Editing a nanobody against the HigA antitoxin

Our target is a HigA family addiction module antitoxin from Gammaproteobacteria: MSVEELHPGVLVRQECLERSGLSVTAGADILGVSRQALSNLLTGKSGISPEMAIRLDLVFGGGAEFWLQHQLRFDLAEARKRSKAIKVRTLNMQQSSHLQSRPIHDNFS

Here is the starting nanobody, numbered sequentially rather than by an antibody scheme: QVQLVESGGGLVQAGGSLRLSCAASGFTFRIVSMRWYRQAPGKEREWVAAINWDDGSTYYADSVKGRFTISRDNAKNTVYLQMNSLKPEDTAVYYCNVLARGGDRLYSAYWGQGTQVTVSA

Modelled complex:
């Protein structure tokens, strides 16, 4: 069975709501958001914003960065499924040394 | 003032059954859910089961699905854990936990003192 990235809302439903015995309405109340906002996250219609990540951490723990990293992995996995449609132009590095000013990481191989 | 009284623990042979109870009293707060956790010696406390107090929806850890049943009696503010087909790895102190919403709109978790369950081979 291949491992697929699940929408972060699945993890929120399982690890936060179900383990706490919370309805969507009660979960939204404790998180300080509308029921529709939480429902959108749980059904995959929206992702985890930085503010939502902080709310999840404050109520359920796990760290805001944990929630955002899961969202990042999901978004990147979805984008990579369509990478053939991502078109770019060539950068000619021999003609412009100025363009090398921000090499942050070299694992894009 | 708030009290959680757990009962039903004991020694039982593998394959046997036990029924745990947890009665909540002294609450003026709205009970939102009741949950069972367990802690084996040398291990971290782990979640076992939860029940939503309003609609009765139940949720279980994978290790106990099909063997344990959580249920409630809303009139008595009591939760039960029916444990069937017990295995030695179910040996632990079992804790009742209540999630309640206070009049100040704060959510709080309350813990019982635990009841020992020992399953012999």
């Amino acid at each position: 069975m291949s491992v697929e990235e699940l929408h972060p809302g699945v993890l929120v439903r399982q690890e936060c709501l179900e383990r706490s015995g919370l309805s969507v309405t009660a979960g939204a109340d404790i998180l300080g958001v509308s029921r529709q906002a939480l429902s959108n996250l749980l059904t995959g219609k929206s992702g985890i914003s930085p503010e939502m990540a902080i709310r999840l951490d404050l109520v359920f723990g796990g760290g805001a960065e944990f929630w955002l990293q899961h969202q990042l992995r999901f978004d990147l996995a979805e984008a990579r499924k369509r990478s053939k449609a991502i078109k770019v132009r060539t950068l000619n590095m021999q003609q412009s040394s100025h363009l090398q000013s921000r090499p942050i990481h070299d694992n894009f191989s | 003032q708030v009290q959680l009284v757990e009962s039903g623990g004991g020694l039982v042979q593998a394959g046997g059954s036990l029924r745990l109870s947890c009665a909540a009293s002294g609450f003026t707060f709205r009970i939102v859910s009741m949950r069972w956790y367990r802690q084996a010696p040398g291990k971290e406390r782990e979640w076992v089961a939860a029940i939503n107090w309003d609609d009765g929806s139940t949720y279980y850890a994978d290790s106990v699905k099909g063997r344990f049943t959580i249920s409630r009696d809303n009139a008595k503010n009591t939760v039960y854990l029916q444990m069937n087909s017990l295995k030695p790895e179910d040996t632990a102190v079992y804790y009742c936990n209540v999630l309640a919403r206070g009049g100040d709109r704060l959510y709080s978790a309350y813990w019982g003192q635990g009841t020992q369950v020992t399953v012999s081979a």

Every structure and outcome here is a computed prediction, untested by experiment.

1. We begin with R101M and Y107F, both in the binder's CDR3. What they do, basically, is cut predicted binding sharply. In the starting design, R101 forms a salt bridge with target D29, while Y107 hydrogen-bonds to D29 and rests against it and target I30. The mutant cannot be placed reliably on the target. Losing both the charge and the hydroxyl probably leaves D29 without good partners, though we cannot separate the two edits.

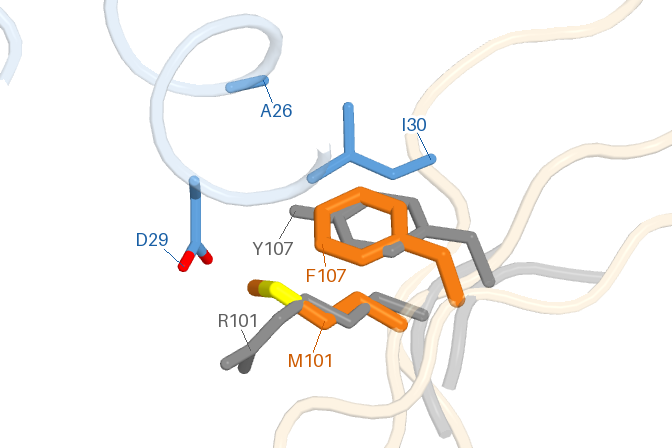
R101M and Y107F near target A26, D29 and I30, with old side chains gray, new ones orange and target residues blue. These views use one predicted model apiece and draw its polar contacts as dashes; only those that persist from model to model count as bonds in the text.

2. Next comes S33Y, in CDR1. Against the current lead, still our starting design, it is predicted to make a far poorer binder. The small serine hydrogen-bonds to the backbone of target S20 and lies against target G21. With tyrosine, no convincing binding arrangement emerges, perhaps because a ring cannot fit so close to the target's main chain.

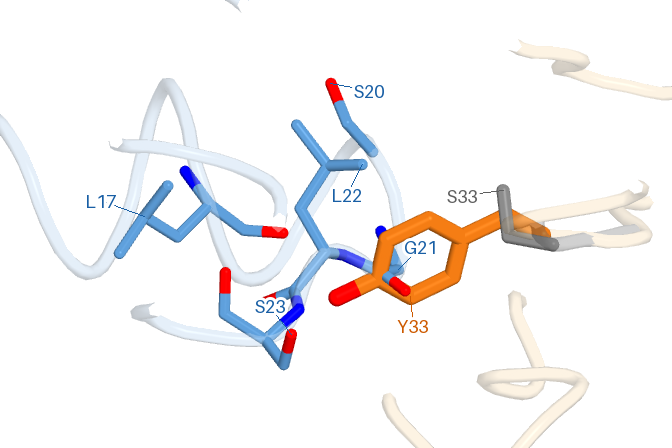
S33Y laid onto the earlier design's pose, near target S20, G21 and L22.

3. Now N52H, in CDR2, versus the current lead: much weaker, by prediction. N52 makes a hydrogen bond to the backbone of target G21, in a loop. The histidine mutant has no dependable placement. Histidine can form hydrogen bonds too, so the size and geometry of asparagine's amide may be what matters.

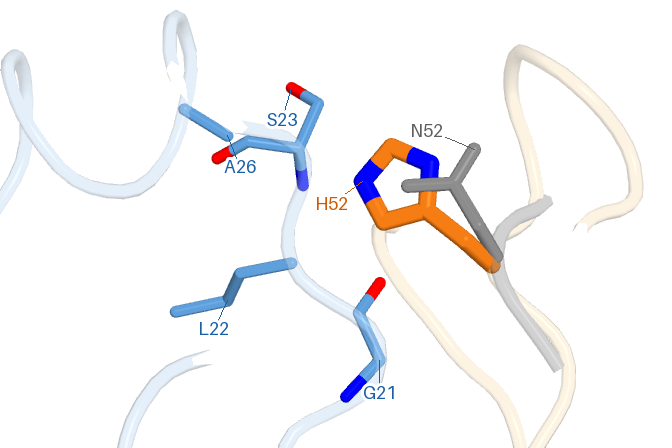
N52H laid onto the earlier design's pose, near target G21, L22 and S23.

4. For Y59H, also in CDR2, the predicted outcome is a loss in target engagement. Y59 lies against target E18 and G21, whereas histidine reaches only E18. Elsewhere, binder R35 gains a hydrogen bond to the backbone of target S20, and binder Y107 stops packing against target D29. The smaller ring seems to cover this surface less well.

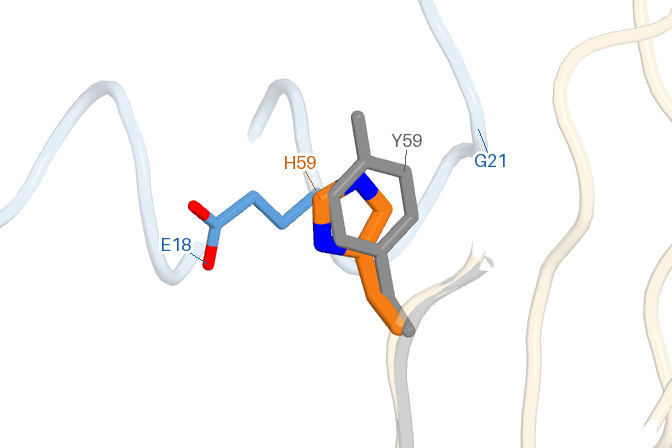
Y59H beside target E18 and G21.

5. When R101P is modeled, the complex is strongly destabilized. Proline cannot replace arginine's salt bridge to target D29, and the binder's position becomes uncertain. The missing charge is a likely cause, though proline may also distort CDR3.

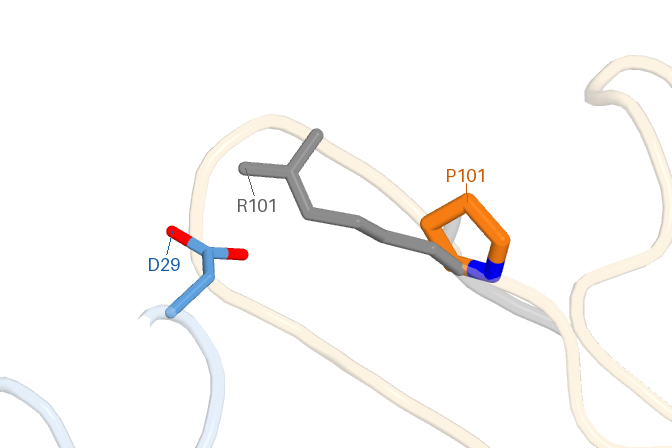
R101P beside target D29.

6. Take N52D together with Y59S: predicted to be highly unfavorable. N52 bonds to the backbone of target G21, and Y59 covers target E18 and G21; the mutant gives no trustworthy complex. Aspartate lacks the amide's hydrogen-bond donor and serine lacks the ring, so either edit could be responsible.

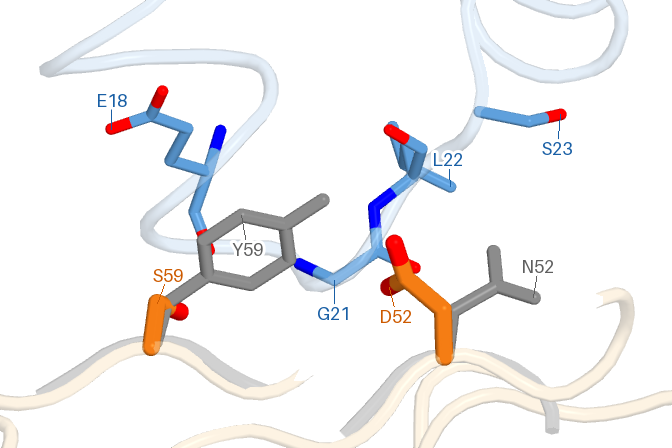
N52D and Y59S laid onto the earlier design's pose, near target E18, G21, L22 and S23.

7. What Y59V does is greatly reduce predicted binding. In place of tyrosine's packing against target E18 and G21, we get no reliable fit. Valine is hydrophobic but short, and since histidine costs less, this position appears to want a broad ring with enough reach.

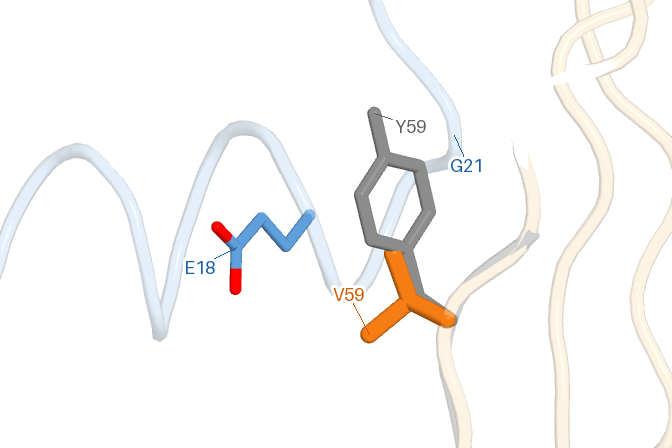
Y59V laid onto the earlier design's pose, beside target E18 and G21.

8. Back in CDR1, F29S is predicted to make a better binder than the current lead. Neither side chain touches the target steadily, but binder R35 gains a hydrogen bond to the backbone of target S20. That bond also appears with Y59H, so it does not guarantee a gain. An indirect effect on loop shape is possible. We carry F29S forward.

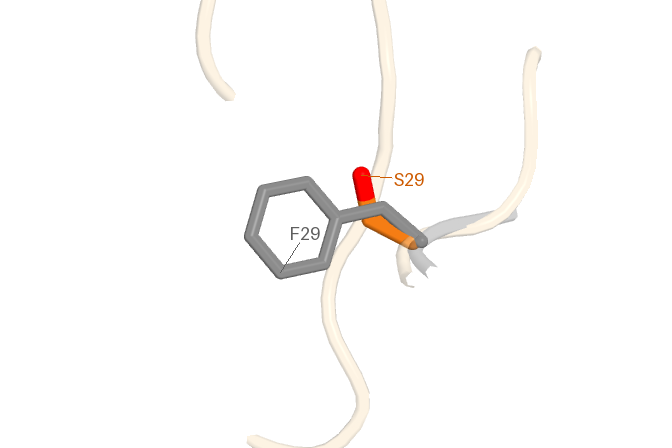
F29S, with no target residue close enough to draw.

9. S33K versus the current lead: far weaker in the prediction. Serine's close fit against target S20 and G21 gives way to an uncertain placement. Lysine and tyrosine differ chemically, yet both are large and both fare badly, which suggests that space is the constraint here.

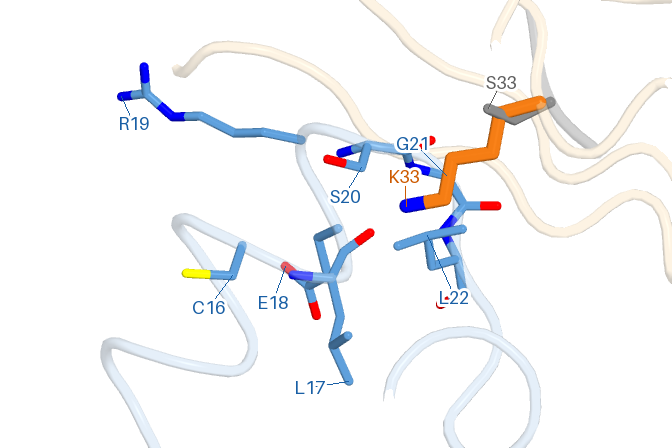
S33K laid onto the earlier design's pose, near target residues C16 through L22.

10. For G103R, in CDR3, the predicted outcome is improved engagement. Neither glycine nor arginine holds a consistent contact with the target, so the contacts do not explain this gain. G103R joins F29S in the current lead.

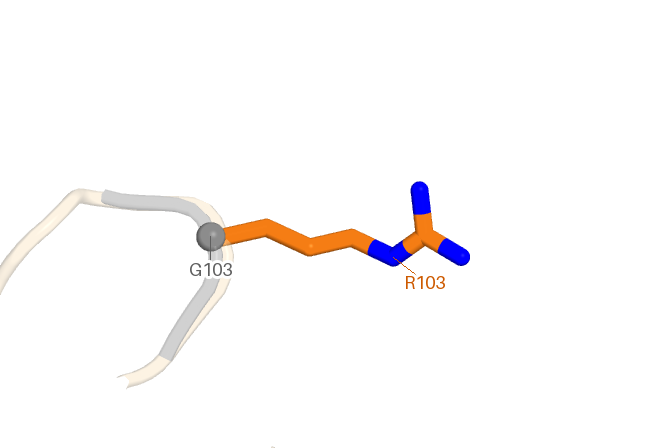
G103R, with no target residue close enough to draw.

11. When R105Y and L106P are modeled together, the complex is destabilized. In the current lead, R105 of CDR3 forms a salt bridge with target D29. Tyrosine keeps no lasting contact, and position 106 has none before or after. Binder Y107 also loses its packing against D29. The cause could be the lost charge, a loop constrained by proline, or both.

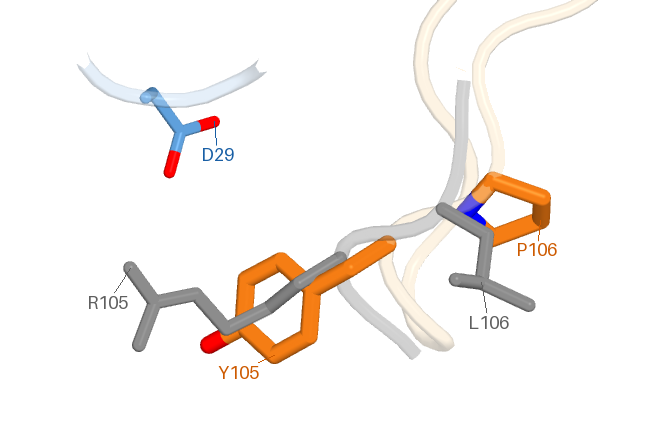
R105Y and L106P near target D29.

12. Now Y107D: unfavorable, according to the prediction. Tyrosine hydrogen-bonds to target D29 and leans on D29 and I30, while aspartate holds on to nothing. Binder L99 also loses contact with target L22. A short, negative side chain is plausibly a poor match for another carboxylate and its hydrophobic neighbor.

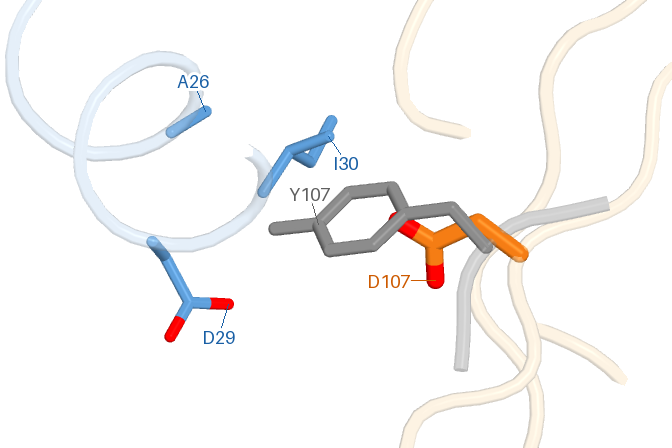
Y107D near target A26, D29 and I30.

13. What R101K and A109E do together in CDR3 is boost predicted binding. Lysine keeps the salt bridge that arginine makes with target D29, and position 109 has no steady contact either way. Position 101 thus seems to accept either positive residue, but the contacts neither explain the gain nor tell us which edit provides it. Both are carried forward.

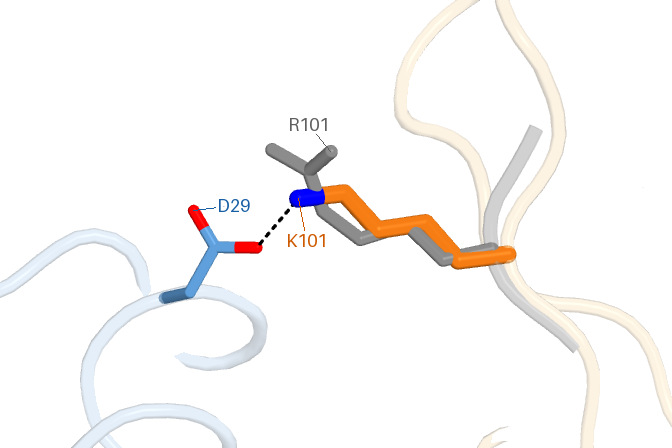
R101K beside target D29.

14. Against the current lead, N52I with K101L is predicted to leave a much poorer binder. N52's hydrogen bond to target G21 and K101's salt bridge to target D29 both need polar groups that the new side chains lack, and no credible complex results. This fits the earlier losses at both positions, though neither edit is isolated.

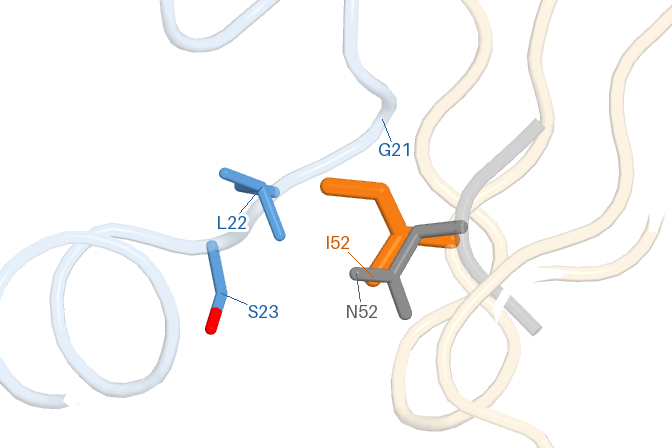
N52I near target G21, L22 and S23.

15. Y107R versus the current lead: predicted to be far weaker. Arginine gives up tyrosine's contacts with target D29 and I30 and only grazes target V59 and F60. You might expect a positive charge to suit D29, but both charges tried here lose ground. The position probably depends on a ring that packs while presenting a hydroxyl.

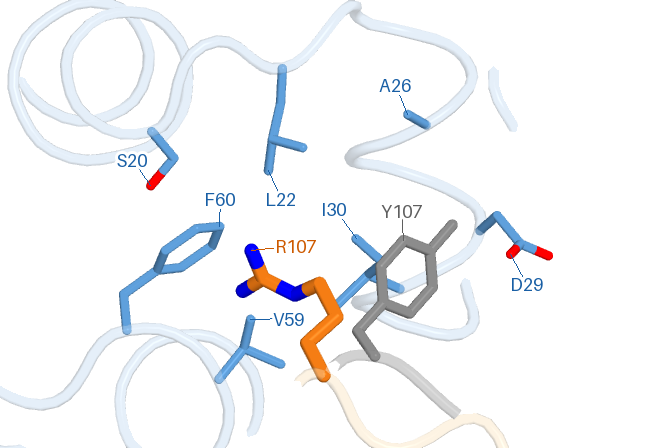
Y107R with target residues including D29, I30, V59 and F60.

16. For V32P, in CDR1, the predicted outcome is a large loss of engagement. Valine just brushes target G21 and L22, whereas proline sits against L22. Meanwhile, binder R35 trades its hydrogen bond to the backbone of target S20 for one to the side chain, and binder Y107 loses its packing against target D29. Proline may reshape the loop enough to outweigh its closer local fit.

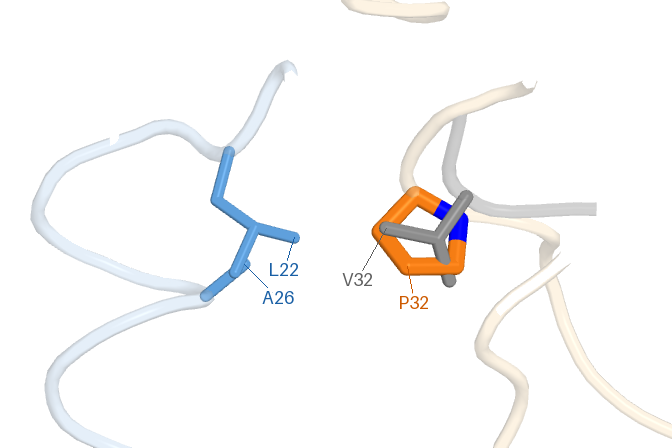
V32P near target L22 and A26.

The best design overall carries F29S, R101K, G103R and A109E. It is predicted to bind far better than the start, with a confidently modeled interface: QVQLVESGGGLVQAGGSLRLSCAASGFTSRIVSMRWYRQAPGKEREWVAAINWDDGSTYYADSVKGRFTISRDNAKNTVYLQMNSLKPEDTAVYYCNVLAKGRDRLYSEYWGQGTQVTVSA

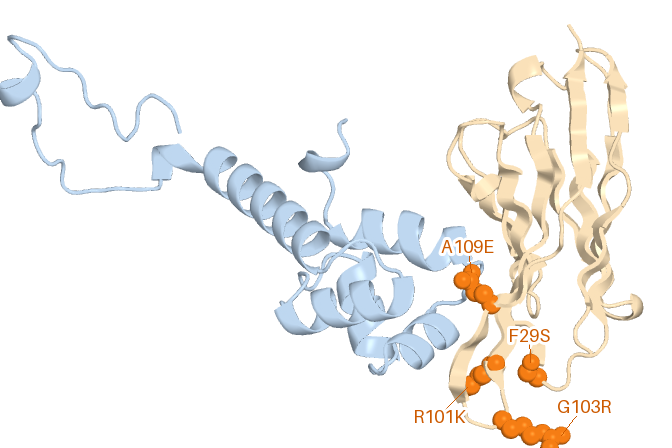
The whole final complex, with the target pale blue, the binder pale orange and side chains that differ from the start as orange spheres.

So what does this target want? Along target E18 to L22, the predictions favor compact polar side chains that bond to the backbone, namely binder S33 and N52, along with a broad ring at binder Y59. Binder R35, W47 and L99 contact target S20, R19 and L22, respectively, though no mutant tests them. Around target D29 and I30, the predictions favor positive side chains at binder 101 and probably 105, with tyrosine at 107.

In the binder, they argue against bulk at 33, replacing the amide at 52, smaller residues at 59, charge at 107, and proline at 32 or 101. The predicted gains come from keeping the interface chemistry intact while editing loop positions around it, for reasons the contacts leave largely open.